# Designing a minibinder against a Pseudomonas Imm42 protein

Our target is an Imm42 family immunity protein from Pseudomonas.

Target sequence: MSYYNAGKKDSFSVYCSTLAPSFRSGWMTVNLYLDSHLIGVKEEITQIDTFLNMINVKFDNYDLDYADSLRNLDKSTVLSQIEQGYEHSKNWIDSSKIGALFLSLNLTPCLDGDVVVLLMLETTDRVIWRAHDDDVVREIFLPPGYVKNTLNDVINFFSPPKNHD

Starting binder: MRRRYFRRLFGSEEKRNEFLDKLEKFIKESGEDFTLEDILKVFSPSQLKYGFYQFYLYLKHKDPDITEDEALKKFLKKVIENFR

Backbone model:
């Protein structure tokens, strides 16, 4: 069994694990911690390089102005608008302003049904979530850029060395 | 409560079996020495199906016109690498 954790569990962290002897199998289970809450399921797996690629898709499509437009809404209203917007934008499965803010959407089977919304705001990262097995909407405010930096740590950990490093 | 998004797409045993039949067809066409049974010793049908759909969504982001069959053939190549 192998594992890797990026970030702080009492804030935001990405917990990667495998029952295989190493990550060389190319598959892992991904869970999140948000404010010490474990998010996701342990029985699902994701292909490592596909997971890393999907992280990049989220941030390539991220619309800072759209995130800012939601900054004054309460957590339940934000989460509801993101979920309803996703359900009504059937022609935007691959990309959209909504899909990028909906961090957990299509990121990995391990987080299917978990709603995790990331608002990257000028002065803070606001994370709003509802776990798949819970009906409570929660939120935490983190330093600006913290979530993206944590996810970049995951990418760097699994990426092969470049230019003979 | 809220249903999982991926599980709605794969909820029936029929759809799961259709996926496995197509995967087996492509394994045979690939000329590889191992079988679907060999793969299922490592991965459950659910794991393969979810893994495929995550990969397919990524590929559609890069090429919206990619077909499910084309994506499944590319997915098979990644699964085969795990057996080498």
């Amino acid at each position: 069994m192998s594992y890797y954790n990026a970030g702080k569990k009492d804030s935001f962290s990405v917990y990667c694990s495998t029952l295989a002897p190493s990550f060389r199998s190319g598959w892992m289970t991904v869970n999140l911690y948000l404010d010490s809450h474990l998010i996701g399921v342990k029985e699902e797996i994701t292909q490592i390089d596909t997971f890393l690629n999907m992280i990049n898709v989220k941030f390539d499509n991220y619309d800072l102005d759209y995130a800012d437009s939601l900054r004054n809404l309460d957590k339940s209203t934000v989460l509801s608008q993101i979920e309803q917007g996703y359900e009504h934008s059937k022609n935007w499965i691959d990309s959209s302003k909504i899909g990028a803010l909906f961090l957990s959407l299509n990121l990995t089977p391990c987080l299917d049904g978990d709603v995790v919304v990331l608002l990257m705001l000028e002065t803070t990262d606001r994370v709003i979530w509802r776990a798949h097995d819970d009906d409570v909407v929660r939120e935490i405010f983190l330093p600006p850029g913290y979530v993206k930096n944590t996810l970049n740590d995951v990418i760097n950990f699994f990426s092969p060395p470049k230019n003979h490093d | 409560m809220r249903r999982r998004y991926f599980r709605r797409l794969f909820g029936s045993e029929e759809k799961r079996n259709e996926f496995l039949d197509k995967l087996e067809k492509f394994i045979k066409e690939s000329g590889e020495d191992f079988t679907l049974e060999d793969i299922l010793k490592v991965f459950s049908p659910s794991q393969l199906k979810y893994g495929f759909y995550q990969f397919y969504l990524y590929l559609k982001h890069k090429d919206p016109d990619i077909t499910e069959d084309e994506a499944l053939k590319k997915f098979l190549k990644k699964v085969i690498e795990n057996f080498r």

Nothing here has been measured: every structure and every effect on binding is a model's prediction.

## Trial 1: Y58R and K78R

We begin with two arginine swaps in the binder. Y58, on helix 4, rests against target N53, M54 and V57, while K78, on helix 5, forms a salt bridge with target D49.

The pair is predicted to impair binding severely, so the start remains the current lead. The variant cannot be placed reliably, but a charge at 58 may suit that largely nonpolar patch poorly.

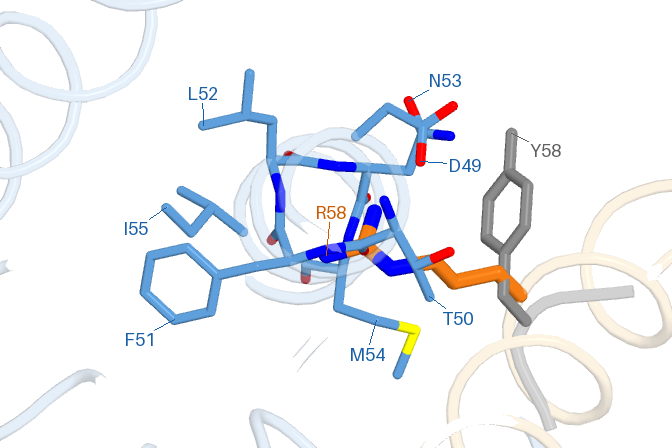
Y58R laid onto the earlier pose near target N53 and M54, with the old side chain gray, the new one orange and target residues blue. Only one of the repeated predictions is pictured each time, with dashes for its possible hydrogen bonds; the text counts only contacts that most of the models share.

## Trial 2: R4Q and F55H

Binder R4, in the opening loop, pairs with target E44. F55, on helix 4, grazes target Q47 and T50.

Predicted binding is about the same, and we keep neither swap. Q4 gives up the salt bridge, while H55 hydrogen-bonds to target T50. Perhaps loss and gain cancel, or neither matters much.

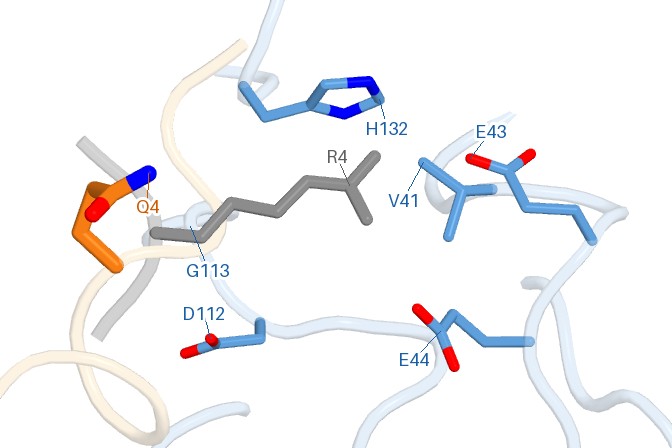
R4Q near target E44, D112 and G113.

## Trial 3: F43W and K78Y

Now take binder F43, a loop residue lying against target W27 and I45, along with K78, the partner of target D49.

These swaps are expected to hurt, and we drop them. No dependable pose emerges. Tyrosine cannot form the salt bridge and tryptophan may crowd its neighbors, so either could be responsible.

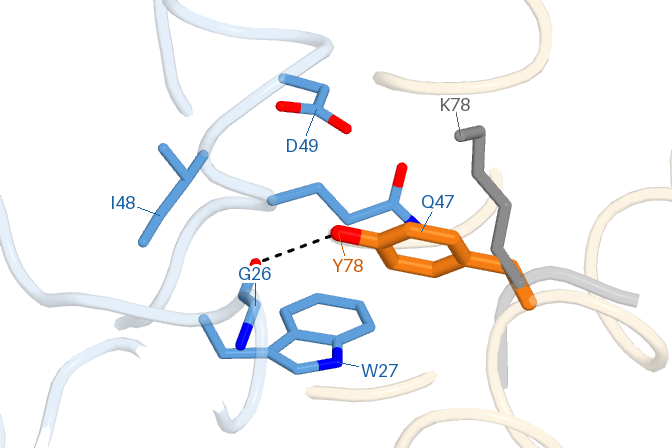
K78Y near target W27, Q47 and D49.

## Trial 4: R4E and G51N

One swap reverses the charge facing target E44. The other adds a side chain at G51 on helix 4, which only brushes target W27.

This design is predicted to bind far better and becomes the current lead. N51 nestles against target W27 and T46 and hydrogen-bonds to the backbone of I45 and Q47. E4 makes little contact, but binder R2 and R3 now reach target H132 and R130, respectively. The amide plausibly fills a gap lined with backbone partners, though the loop may contribute too.

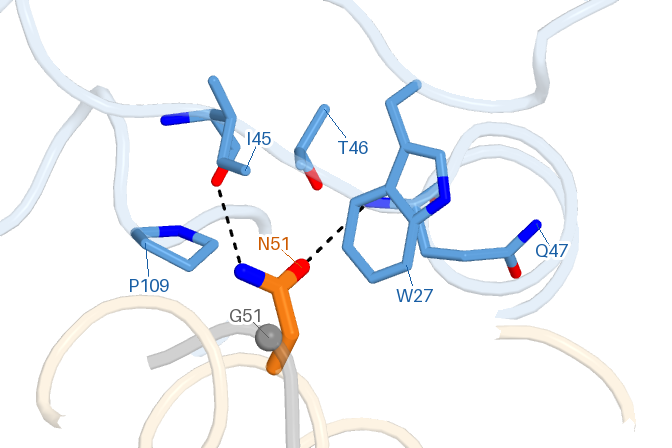
G51N among target W27, I45, T46 and Q47.

## Trial 5: N51H and K78R

Here histidine replaces binder N51, with its bonds to the target backbone, and arginine replaces the lysine facing target D49.

The combination is computed to be strongly unfavorable and is set aside. Without a trustworthy pose, we can only suspect that the ring fits poorly. Notice that K78R has now appeared in two large setbacks, though never alone.

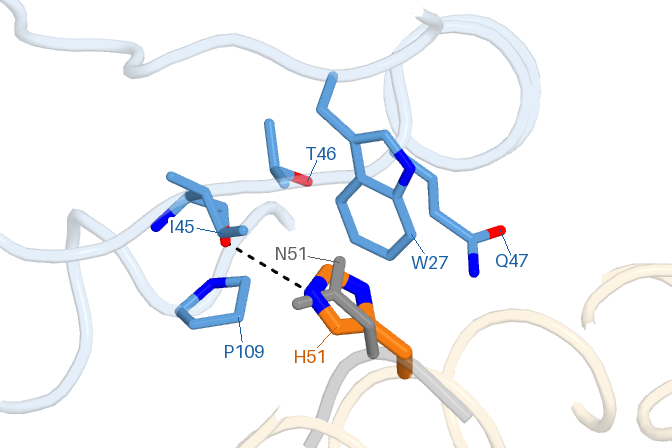
N51H near target W27, I45, T46 and Q47.

## Trial 6: S44T and N82F

Binder S44 sits in a loop with no lasting target contact. N82, on helix 5, skims target S25 and W27.

The swaps are expected to enhance affinity, and both join the current lead. T44 still has no steady partner, while F82 settles onto target S25 and W27. Aromatic packing is a plausible reason, although neither swap is tested separately.

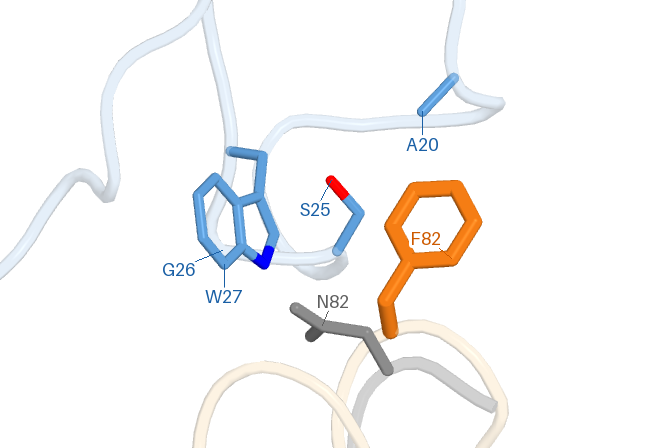
N82F beside target S25 and W27.

## Trial 7: R3Q and Q54N

Binder R3, in the opening loop, lies against the like-charged target R130, bonds to the backbone of H132 and D134, and pairs with D135. Q54, on helix 4, touches target T50 and M54 and bonds to the backbone of N106 and L107.

Expected affinity hardly moves, so the current lead stands. Q3 loses its hold, but N54 hydrogen-bonds to target N106 and binder V79 meets target W27. New contacts may offset the losses.

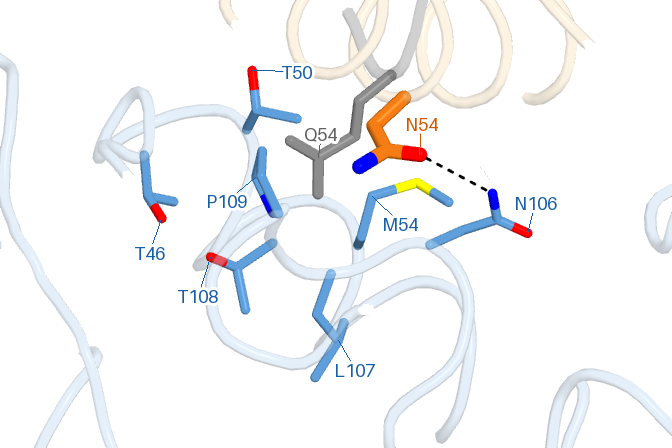
Q54N near target T50, N106 and L107.

## Trial 8: F43N and Y50W

Binder F43 covers target W27 and I45. Y50, on helix 4, leans on target P109 and D112 and hydrogen-bonds to the latter.

The variant is predicted to bind much worse, and we discard it. N43 scarcely reaches its partners, and W50 keeps target P109 but loses D112. Losing nonpolar cover, the tyrosine hydroxyl or both could explain this.

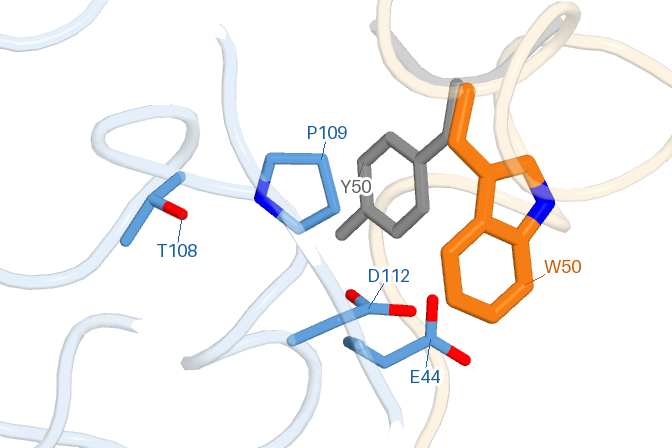
Y50W near target P109 and D112.

## Trial 9: Y50N and V79Y

This time binder Y50, against target P109 and D112, shrinks. V79, on helix 5 at the edge of target W27, grows.

Together they are expected to reduce affinity, so neither stays. Y79 does pack against target W27, but N50 retains only P109, and binder R3 loses its bonds. The added packing apparently cannot repay those losses.

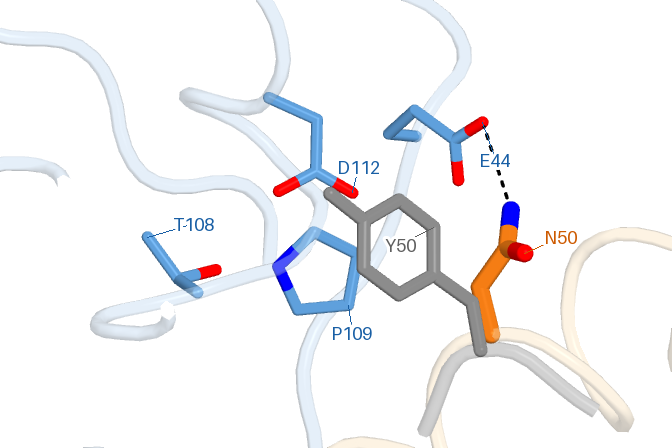
Y50N near target P109 and D112.

## Trial 10: R3E and L9I

We reverse the charge of binder R3, the partner of target D135, and change L9, which sits on helix 1 without a steady target contact.

The effect is computed to be roughly neutral, and the current lead holds. E3 lets go and I9 stays uninvolved. The binder shifts, bringing its Y5 to target E44 and its R8 to target D112, which may compensate.

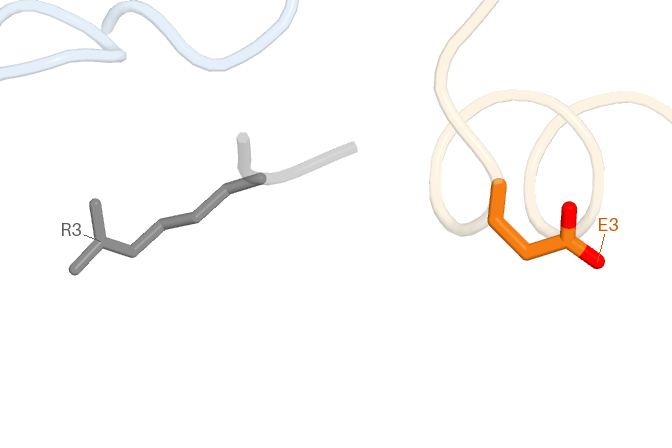
R3E with the old binder laid onto the new pose and no target residue near enough to draw.

## Trial 11: Q54F and F55S

These swaps move an aromatic ring one step along helix 4. Binder Q54 bonds to the backbone of target N106 and L107, and F55 just grazes target T50.

Binding is predicted to stay about level, and we take neither. F54 lies against target N106, T108 and P109, while S55 remains marginal. Packing may be able to replace hydrogen bonding at 54.

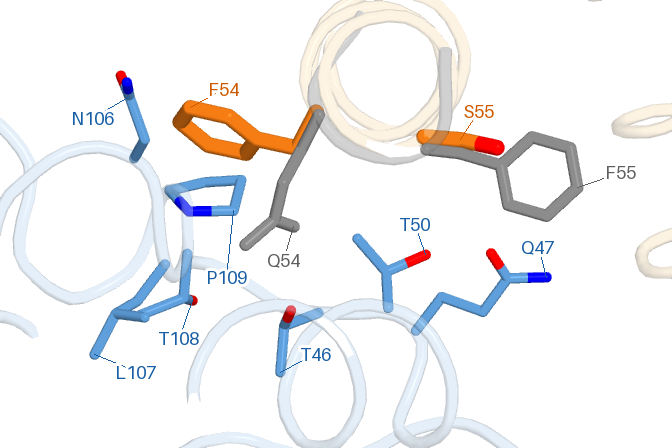
Q54F and F55S near target T50, N106, T108 and P109.

## Trial 12: F55W and L57H

Binder F55 has only that glancing contact with target T50. L57, also on helix 4, sits against target W92, I93 and N106.

This pair is predicted to impair binding and is left behind. W55 adds little contact. H57 touches target M54 and I93 and bonds to the I93 backbone. A polar ring may suit this greasy spot less well than leucine, though tryptophan's bulk could also matter.

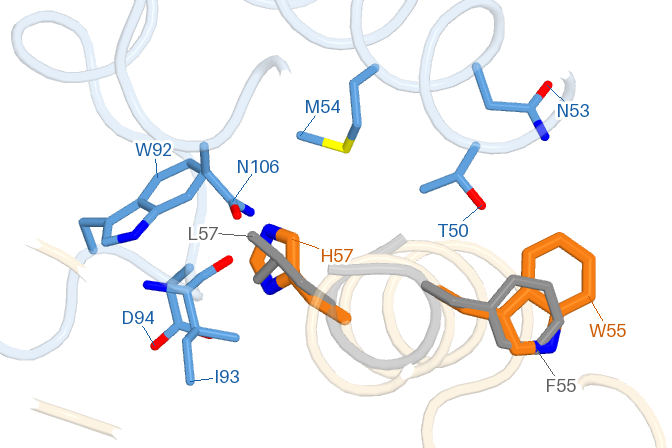
L57H and F55W near target T50, M54 and I93.

## Trial 13: F6N and Y58L

Binder F6, in the opening loop, touches target N106 and bonds through its own backbone to D112. Y58 lies along target N53, M54 and V57.

We see little predicted difference and keep the current lead. N6 preserves the backbone bond, and L58 rests on target T50, N53 and M54. Neither ring seems essential when such contacts survive.

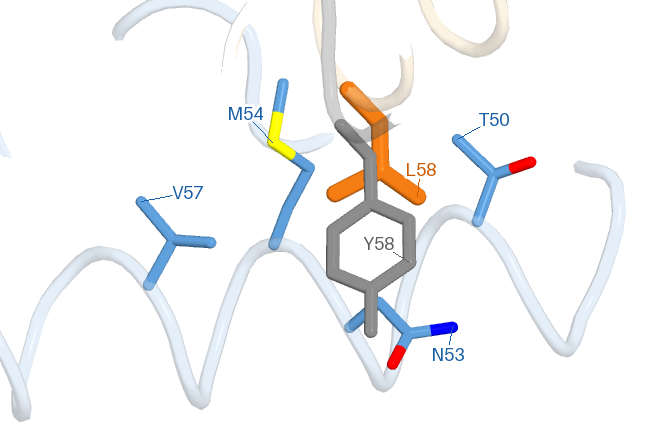
Y58L near target T50, N53, M54 and V57.

## Trial 14: F55M and E81K

Both binder positions are peripheral: F55 brushes target T50, and E81, on helix 5, brushes target S25.

The swaps are computed to be favorable, and both enter the current lead. M55 still only grazes target T50, while K81 skims target R24 and S25. These contacts do not explain the gain.

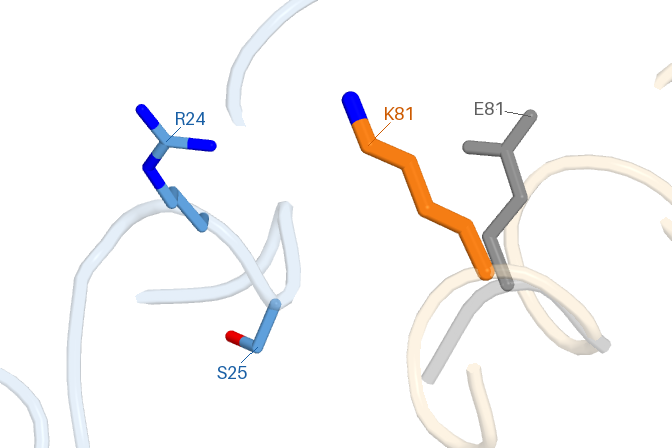
E81K near target R24 and S25.

## Trial 15: F43L and Q54S

Two binder side chains shrink. F43 covers target W27 and I45, and Q54 now touches target N106 and P109, bonding to the N106 backbone.

The changes are expected to hurt, so we pass on them. L43 keeps its partners, and S54 keeps the bond but loses the packing. The pose shifts and binder R3 loses its bonds. Smaller side chains may seat the binder less snugly.

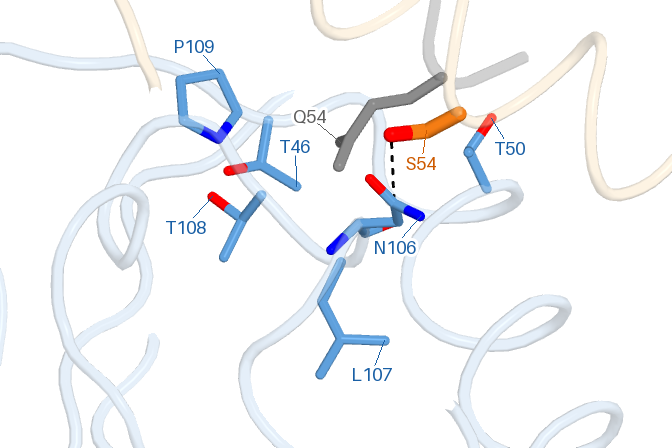
Q54S near target N106 and P109.

## Trial 16: Y50R and Q54N

Binder Y50 and Q54 both touch target P109, and they hydrogen-bond to target D112 and the N106 backbone, respectively.

Computed binding is essentially unchanged, and the current lead stays. Both new residues still touch P109, N54 keeps the backbone bond, and R50 forms a salt bridge with target E44. That bridge may make up for the lost bond to D112.

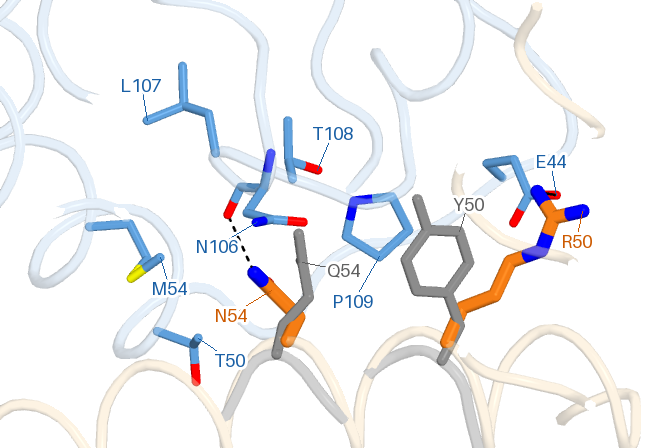
Q54N and Y50R near target E44, N106, P109 and D112.

## R4E, S44T, G51N, F55M, E81K and N82F together

The best design overall comes from trial 14 and is predicted to bind far better than the start.

Its sequence: MRREYFRRLFGSEEKRNEFLDKLEKFIKESGEDFTLEDILKVFTPSQLKYNFYQMYLYLKHKDPDITEDEALKKFLKKVIKFFR

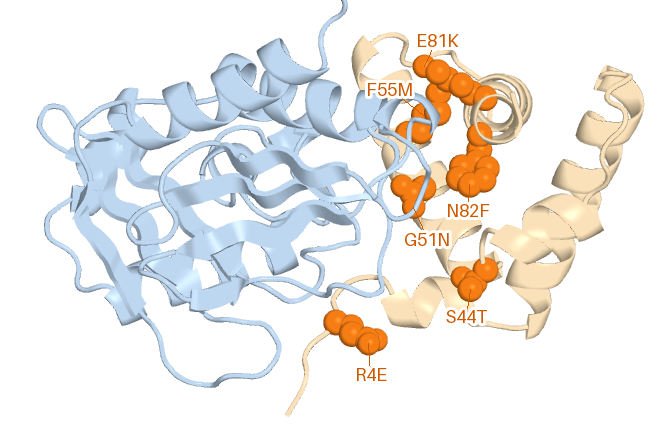
The whole complex, with the target pale blue, the binder pale orange and side chains that differ from the start as orange spheres.

So what does this target want? Around its W27, the predictions favor phenylalanine at binder 43 and 82, and asparagine at 51 to meet the nearby backbone. They favor a residue at 50 that covers target P109 and reaches an acidic partner, as tyrosine or arginine does. At binder 54, glutamine, asparagine and phenylalanine all supply packing. Leucine at 57, tyrosine or leucine at 58, and lysine at 78 opposite target D49 round out the preferences. Binder Y5 and R7 hold the region around target D112, but are never varied.

The predictions disfavor designs with F43 replaced, tryptophan or asparagine at 50, histidine at 51 or 57, serine at 54, arginine at 58, or K78 replaced. Every swap comes with a partner, so treat each single-position preference as an inference.